# A nanobody at the helices and loops of YbeY

A phenylalanine on one helix of the target, endoribonuclease YbeY from the Parcubacteria group, marks the spot where all three CDRs of the starting nanobody meet. Acidic side chains lie beside it, and histidines and hydrophobic residues lie further across the site.

Target sequence: MPPFTLSTTIKNYPKQIPYETIKNDILGKRYSLSFTLVGKNRAQKINQTTRKKDYAPNVLSFPLDINCGEIVLCPEVARPEAKDFSLTKDGYIAFLFIHGLLHLKGYDHGDTMEKLERRYVSKYSLV

Starting nanobody: EVQLVESGGGVVQPGGSLRLSCVASRITYGIYRMAWYRQTPGNQRDWLATISVSGDTNYADSVKGRFTVSRDNAKNTVYLQMNSLRPEDTALYYCRDPFSGYWGQGTLVTVSS

In silico complex, binder last:
């Protein structure tokens, strides 16, 4: 399994975000991550299939094995939400990616996870 | 998975106050970053305030100084304290978890004499 794969069915996503570098920093180089960028309809279909939910999510993460996982991110859902959380569109997408990585590393929502998110967003100047 | 229920709306005179509540259920690891929105008929939902897990807050200019968001993590509840209410604050009020795509039914606030 390759350590990092980026797949996309969409053209409009932030290409300047160093996704693989961030993944290696959080999960390590030996972790095999499949990162998929999708449109709203596909995001909704994946959510229906995997979680039985009827909405298009901004991000999903799936631990597949001890050193293997998946992140699915929908920029179309994410970008309109960015200003509500005082982030740029690219910054919010990076935040959601980092959020997914931290879940795959085994963190749950809480103060520790929030501090790590802020730290990584700051480390990579993602605003 | 997560279910959010808003309450505390009602009818109040201009200059009055209300406290809204947002209770989360079906939570595995507590409520996370939360936000309040409002909507008037025929318009998009307007963002009002966000509160982080640690309690850091951010507000829209239209409500800054009049509204205060707070949280009680033990009760999985987020609050919106609304003071100095104006007729233009009349709306249906919603809370939202950014990692949930669902909107609740909301709680109606009416500001009129």
């Amino acid at each position: 399994m390759p350590p990092f794969t980026l797949s996309t069915t969409i053209k409009n996503y932030p290409k300047q975000i160093p996704y693989e570098t961030i993944k290696n920093d959080i999960l390590g180089k030996r972790y095999s991550l499949s990162f998929t960028l999708v449109g709203k309809n596909r995001a909704q279909k994946i959510n229906q299939t995997t979680r039985k939910k009827d909405y298009a999510p901004n991000v999903l993460s799936f631990p597949l094995d001890i050193n293997c996982g998946e992140i699915v991110l929908c920029p179309e859902v994410a970008r309109p939400e960015a200003k509500d959380f005082s982030l740029t569109k690219d910054g919010y997408i990076a935040f959601l990616f980092i959020h997914g990585l931290l879940h795959l590393k085994g963190y749950d929502h809480g103060d520790t996870m929030e501090k790590l998110e802020r730290r990584y967003v700051s480390k990579y100047s993602l605003v | 998975e997560v279910q959010l229920v808003e309450s505390g709306g009602g009818v109040v005179q201009p200059g009055g106050s209300l406290r809204l509540s947002c209770v989360a259920s079906r939570i595995t690891y507590g409520i996370y970053r939360m936000a309040w929105y409002r909507q008037t008929p025929g318009n998009q939902r307007d963002w009002l305030a966000t509160i982080s897990v640690s309690g850091d807050t951010n507000y829209a200019d239209s409500v800054k100084g009049r509204f205060t968001v707070s949280r009680d993590n033990a009760k999985n509840t987020v609050y919106l304290q609304m003071n100095s209410l104006r007729p233009e604050d009349t709306a249906l009020y919603y809370c939202r978890d950014p990692f949930s795509g669902y909107w609740g039914q909301g709680t109606l606030v009416t500001v009129s004499s």

The structures and binding outcomes here are computational estimates, and none has been measured. Numbering runs sequentially along each chain and follows no antibody scheme. Each round makes one change to the running best and is compared with it.

## CDR2 beside the target's Glu114

Round 1 makes Ser52Ala in CDR2, and predicted affinity holds about level. The serine only grazes the target's Glu114, and so does the alanine. The hydroxyl seems to contribute little in this setting, and the starting design remains the running best.

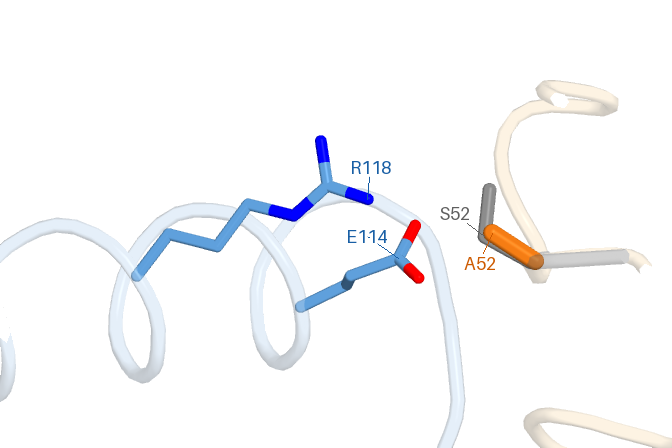
Ser52Ala near the target's Glu114 and Arg118, with the old side chain in gray, the new one in orange and target residues in blue. Here and below, any dashes link polar atoms that lie close in one sampled model; some don't hold up in repeat predictions, and the text doesn't count them.

## CDR1 and the histidines

Round 2, Tyr32Lys in CDR1, is disfavored by the calculation. The tyrosine lies against the target's His99, His109 and Gly110 and hydrogen bonds to Glu117. Lysine might in principle pair with that glutamate, but the variant has no reliable modelled placement. A flexible amine is probably a poor substitute for a broad ring with a polar tip, and Tyr32 stays.

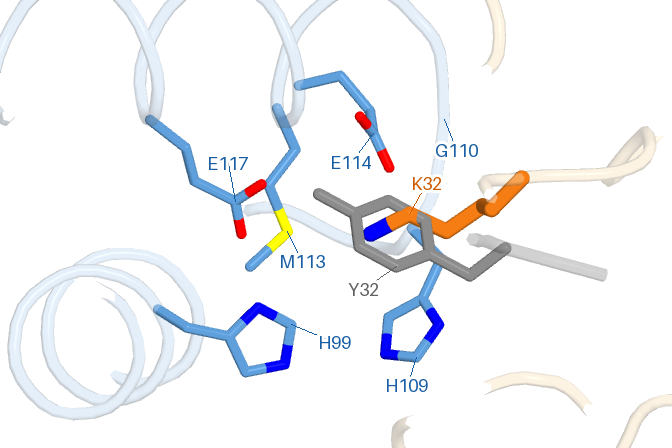
Tyr32Lys among target residues including His99, His109, Gly110 and Glu117.

With Tyr29Ile in round 3, the modelled interaction gets weaker. This CDR1 tyrosine rests on the target's loop at Asp108 and His109, whereas the isoleucine's contacts are uncertain. A shorter, branched side chain may be unable to cover the loop as a flat ring does, so the tyrosine is kept.

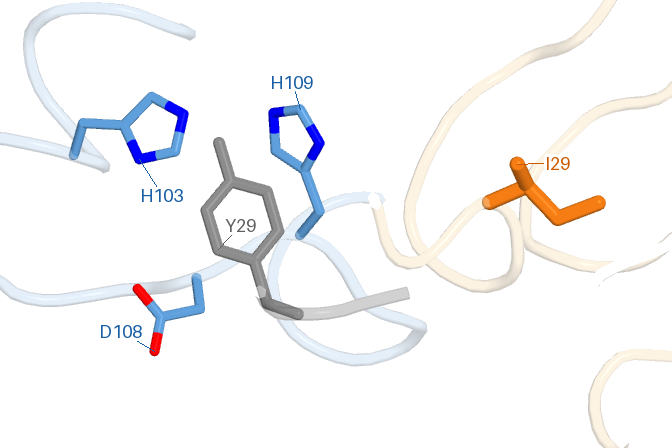
Tyr29Ile laid onto the earlier design's pose, beside the target's His103, Asp108 and His109.

## The flanks at the target's Arg118 and Tyr55

Round 4 tries Asp56Ser in CDR2, and predicted affinity falls. The aspartate forms a salt bridge with the target's Arg118, and the serine variant cannot be placed with confidence. Being short and neutral, serine presumably gives up the bridge and offers little in exchange. The change is dropped.

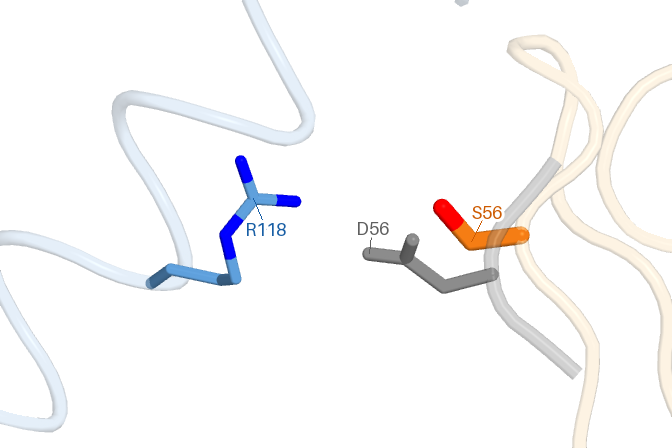
Asp56Ser opposite the target's Arg118.

In round 5, Tyr102Lys at the end of CDR3 comes out behind in the prediction. The tyrosine leans on the target's Lys53 and Tyr55 and hydrogen bonds to the backbone of Asp54. No dependable arrangement emerges for the lysine, but losing that hold on the loop is a plausible cost. The running best is unchanged.

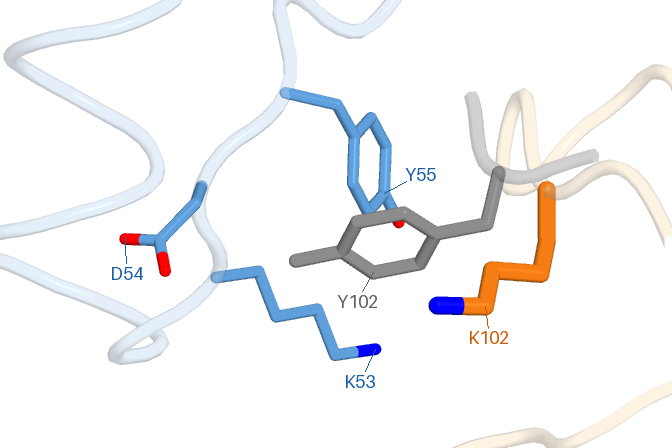
Tyr102Lys beside the target's Lys53, Asp54 and Tyr55.

## CDR3 at the hydrophobic patch and neighboring loop

Round 6 introduces Phe99Glu in CDR3, which weakens the modelled interaction. The binder's phenylalanine nestles against the target's Val59, Phe95, Leu96 and His99. The variant's position is unresolved, but a carboxylate on this largely nonpolar patch would probably shed water with little compensation. It is not carried forward.

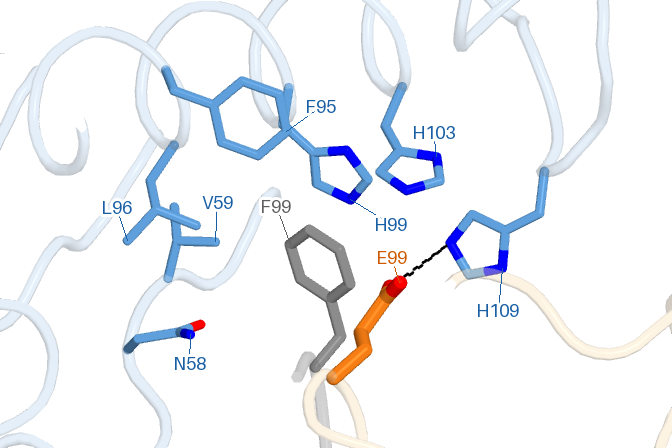
Phe99Glu with target residues including Val59, Phe95, Leu96 and His99.

Phe99His follows in round 7, and the calculation disfavors it. Histidine offers the same patch an aromatic ring, yet the model finds no convincing fit. The ring is smaller and more polar, which suggests that this spot needs hydrophobic bulk as well as flatness. The binder keeps Phe99.

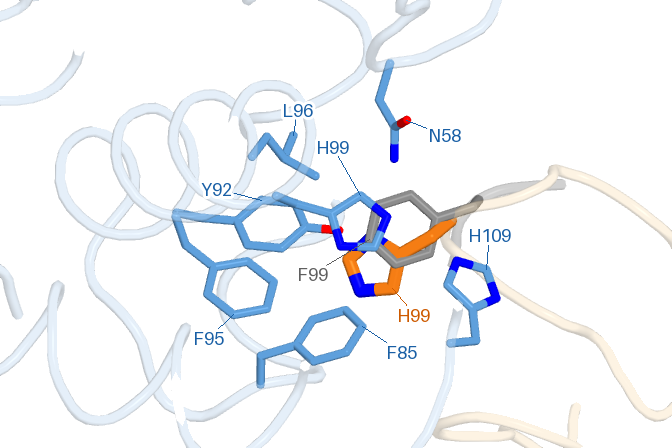
The binder's Phe99His change among target residues including Phe85, Phe95, Leu96 and His99.

Round 8 makes Gly101Asp, further along CDR3, and predicted affinity drops. The glycine only brushes the target's Tyr55, and the aspartate variant yields no trustworthy contacts to explain the result. Added bulk, added charge or restricted backbone angles could each be responsible, and the change is set aside.

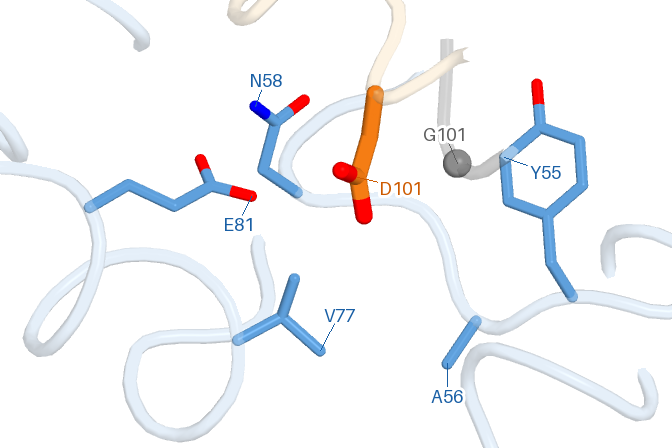
Gly101Asp laid onto the earlier design's pose, near target residues including Tyr55, Asn58 and Glu81.

Gly101Ala, in round 9, also comes out behind in the prediction. The glycine's faint contact with the target's Tyr55 again explains little, and the variant's placement is uncertain. Since even a methyl group is disfavored, charge cannot account for both results. The loop more likely needs glycine's small size or backbone freedom, and the starting design still stands.

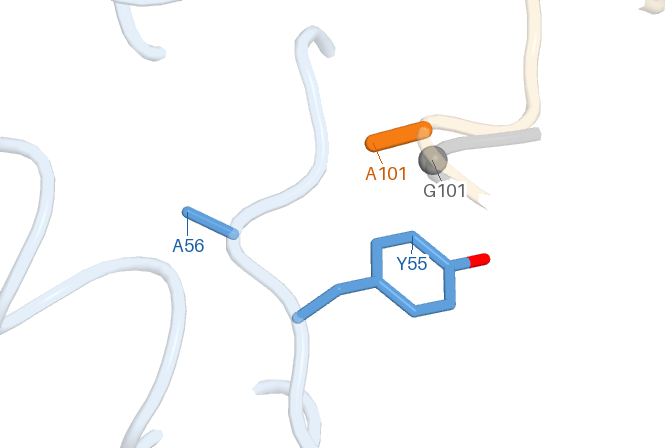
Gly101Ala next to the target's Tyr55 and Ala56.

## Around the target's Phe85 and Phe95

Round 10 makes Arg33Tyr in CDR1, and the modelled interaction gets much stronger. Both side chains lie against the target's Phe85, but tyrosine offers a rigid, neutral ring that is probably easier to bury there.

The neighbors shift as well. The binder's Tyr32 gains contact with the target's Met113 and a hydrogen bond to the backbone of Glu114, while the binder's Asp56 now sits near that glutamate's like charge. The binder's Thr50 loses contact with target Phe85, and its Tyr102 loses the bond to the backbone of target Asp54. Some of the benefit may therefore come from a reseating of CDR1. This design becomes the running best.

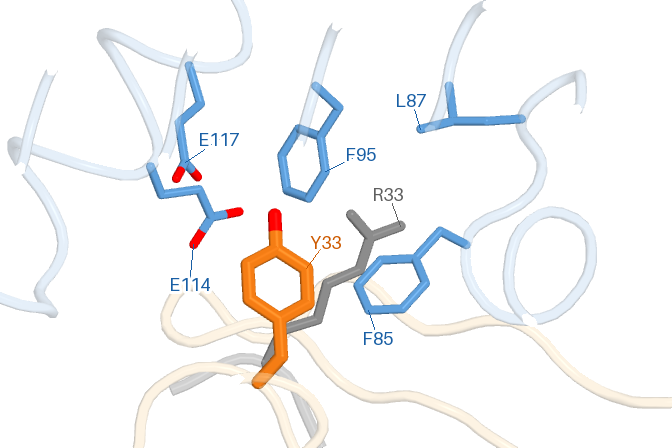
Arg33Tyr with target residues including Phe85, Phe95 and Glu114.

With Phe99Asn in round 11, predicted affinity falls steeply. In the running best, this CDR3 ring touches the target's Phe95, Leu96 and His99, and the asparagine variant has no well-defined bound position. Glutamate, histidine and asparagine all point to the same likely need for a large nonpolar side chain, and Phe99 is retained.

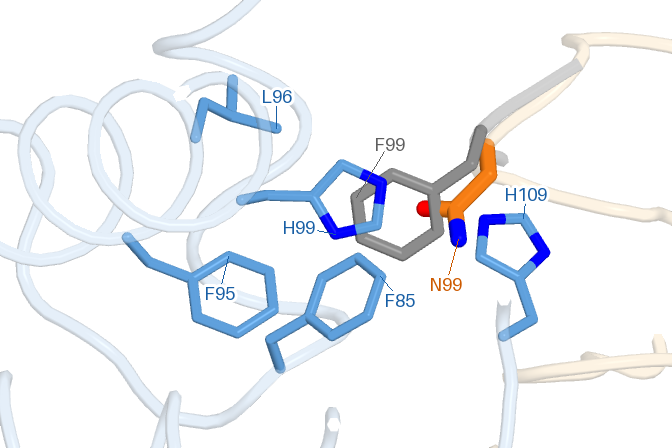
Phe99Asn facing target residues including Phe95, Leu96 and His99.

## CDR2 along the Glu114 and Arg118 helix

Round 12, Ser52Asp, is strongly disfavored by the calculation. By now the serine hydrogen bonds to the target's Glu114, and aspartate puts a negative charge beside that carboxylate. It does form a salt bridge with the target's Arg118, and the binder's Tyr29 picks up target His109. However, the binder's Val53 loses its contact with target Gly110 and its backbone hydrogen bond to Glu114, and the binder's Tyr32 leaves target Met113.

Alanine was tolerated earlier, so repulsion seems a likelier cause than the missing hydroxyl alone. Ser52 stays.

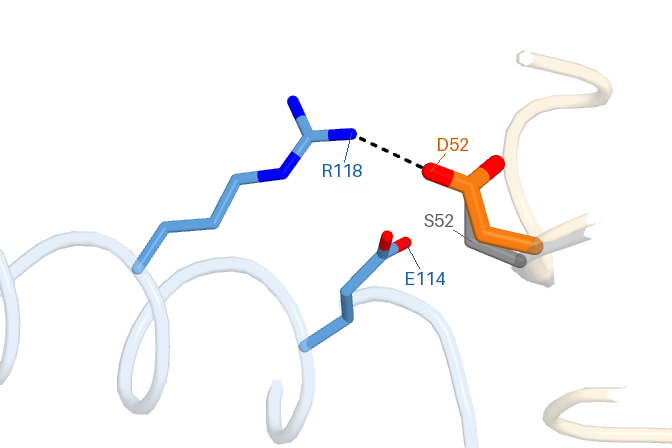
Ser52Asp near the target's Glu114 and Arg118.

Round 13 reverses a charge with Asp56Arg, and predicted affinity rises sharply. In the running best, the aspartate sits near the target's Glu114 and no longer shows its original salt bridge. Arginine removes that acidic pairing and lies against the target's Arg118 despite their like charges, although the binder's Val53 loses its backbone bond to target Glu114.

Arginines can stack, so relief of repulsion plus added packing is a reasonable reading. The earlier serine lacked this reach and replaced an aspartate that still had its bridge. Arg56 joins Tyr33 in the running best.

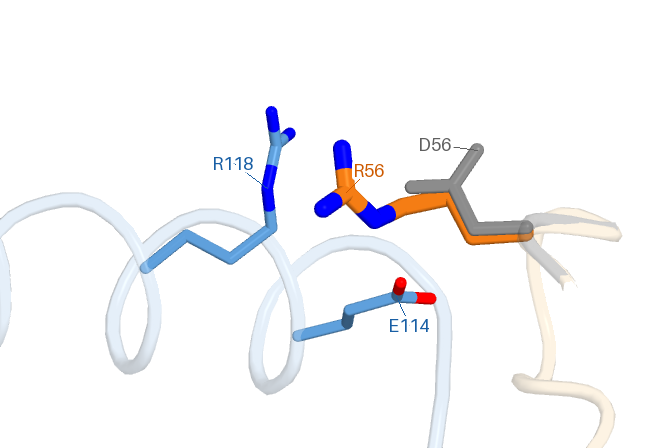
Asp56Arg alongside the target's Glu114 and Arg118.

Val53Tyr in round 14 leaves the modelled interaction about as strong as before. Valine touches the target's Gly110 and Glu114, while tyrosine touches Gly110 and Asp111 and restores the bond from its own backbone to Glu114. Elsewhere, the binder's Tyr33 reaches target Phe95, and the backbone of its Ser100 bonds to target Tyr55. The contacts do not explain why these additions bring no clear gain, and Val53 is kept.

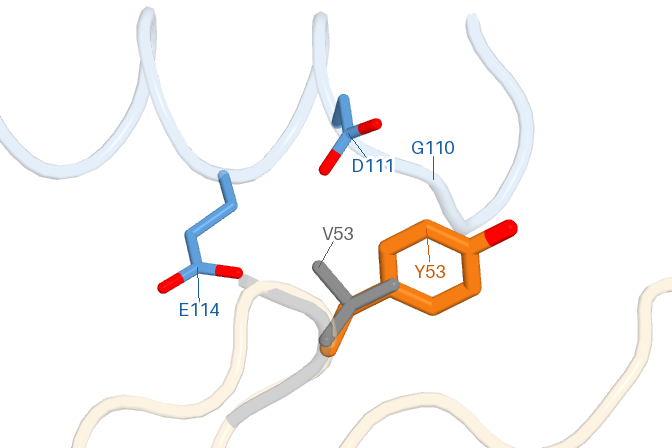
Val53Tyr by the target's Gly110, Asp111 and Glu114.

## Around the target's Asp84

Round 15 makes Asn58Val in the binder's CDR2, and the prediction is roughly a tie. A hydrogen bond to the target's Ser86 gives way to packing against the same residue, and the backbone of the binder's Ser100 again bonds to target Tyr55. The exchange appears even, so the running best retains its asparagine.

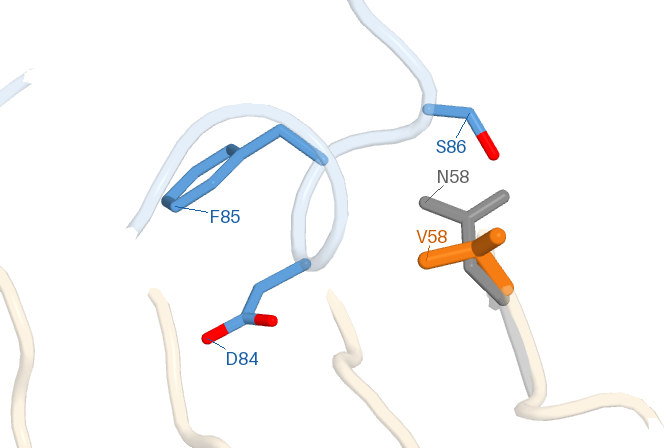
The binder's Asn58Val change beside the target's Asp84, Phe85 and Ser86.

In round 16, Pro98Tyr in CDR3 comes out ahead in the prediction. Proline touches the target's Phe85 and hydrogen bonds through its backbone to the target's Asn58. Tyrosine preserves both interactions, extends over Glu81 and Asp84 on the target helix, and hydrogen bonds to Asp84. A ring tipped with a hydroxyl seems well suited to this mixed aromatic and acidic surface.

Other gains may help: the binder's Tyr33 meets target Phe95, its Val53 backbone bonds to target Glu114, and its own Asn58 bonds to the backbone of target Asp84. Tyr98 is carried forward.

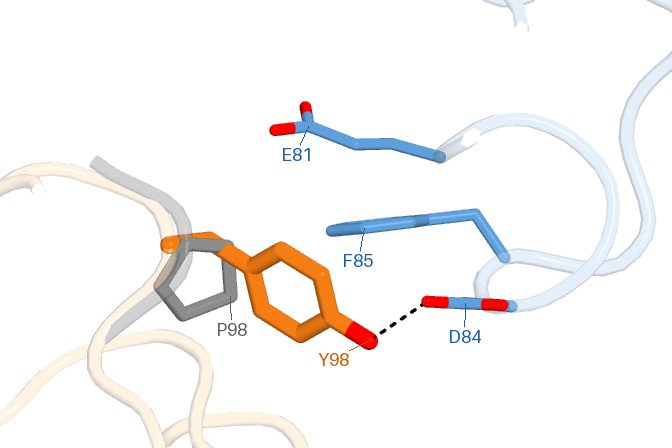
Pro98Tyr against the target's Glu81, Asp84 and Phe85.

## The edge at the target's Tyr55

Round 17 repeats Tyr102Lys on the current running best, and predicted affinity is essentially unchanged. The tyrosine now touches only the target's Tyr55, and lysine makes no persistent contact. In round 5 the tyrosine also held the target's Lys53 and Asp54, so there is probably less to lose here, and the rest of the interface may compensate. The change is not adopted.

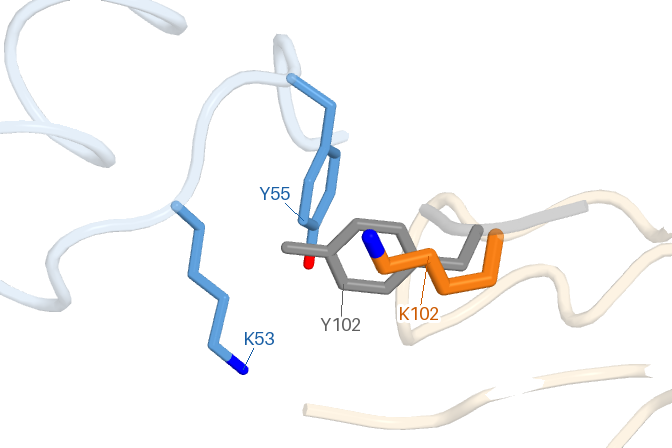
Tyr102Lys near the target's Lys53 and Tyr55.

## The whole interface

The overall best is the design from round 16, carrying Arg33Tyr, Asp56Arg and Pro98Tyr. Its interface is modelled with confidence, and its predicted affinity is far above that of the starting nanobody.

Final nanobody: EVQLVESGGGVVQPGGSLRLSCVASRITYGIYYMAWYRQTPGNQRDWLATISVSGRTNYADSVKGRFTVSRDNAKNTVYLQMNSLRPEDTALYYCRDYFSGYWGQGTLVTVSS

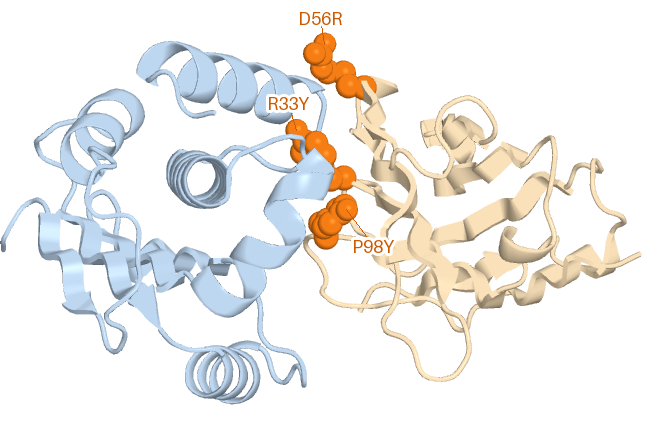
The final complex, with the target in pale blue, the binder in pale orange and the side chains that differ from the start as orange spheres.

The predictions favor a binder with an aromatic center. Its Phe99 covers the target's Phe95, Leu96 and His99, while its Tyr33 and Tyr98 both meet target Phe85. Its Tyr32 reaches from the target's histidines to Glu117, and its Tyr29 rests on the Asp108 loop.

Around those rings, the favored design supplies polar partners for the target's acids. Binder residues Ser52, Val53 and Ser54 hydrogen bond to target Glu114, and the long Arg56 lies along target Arg118. The binder's Tyr37, Trp47 and Thr50 engage target Asp84, and its Arg96 pairs with target Glu81, though no round tests these positions.

The calculation disfavors polar replacements for the binder's Phe99, isoleucine at 29, lysine at 32, aspartate at 52, and even a small side chain at 101. It tolerates the changes tried at 53 and 58. At 56 and 102, the predicted value of a side chain appears to depend on the rest of the interface, so such positions deserve another look whenever the center changes.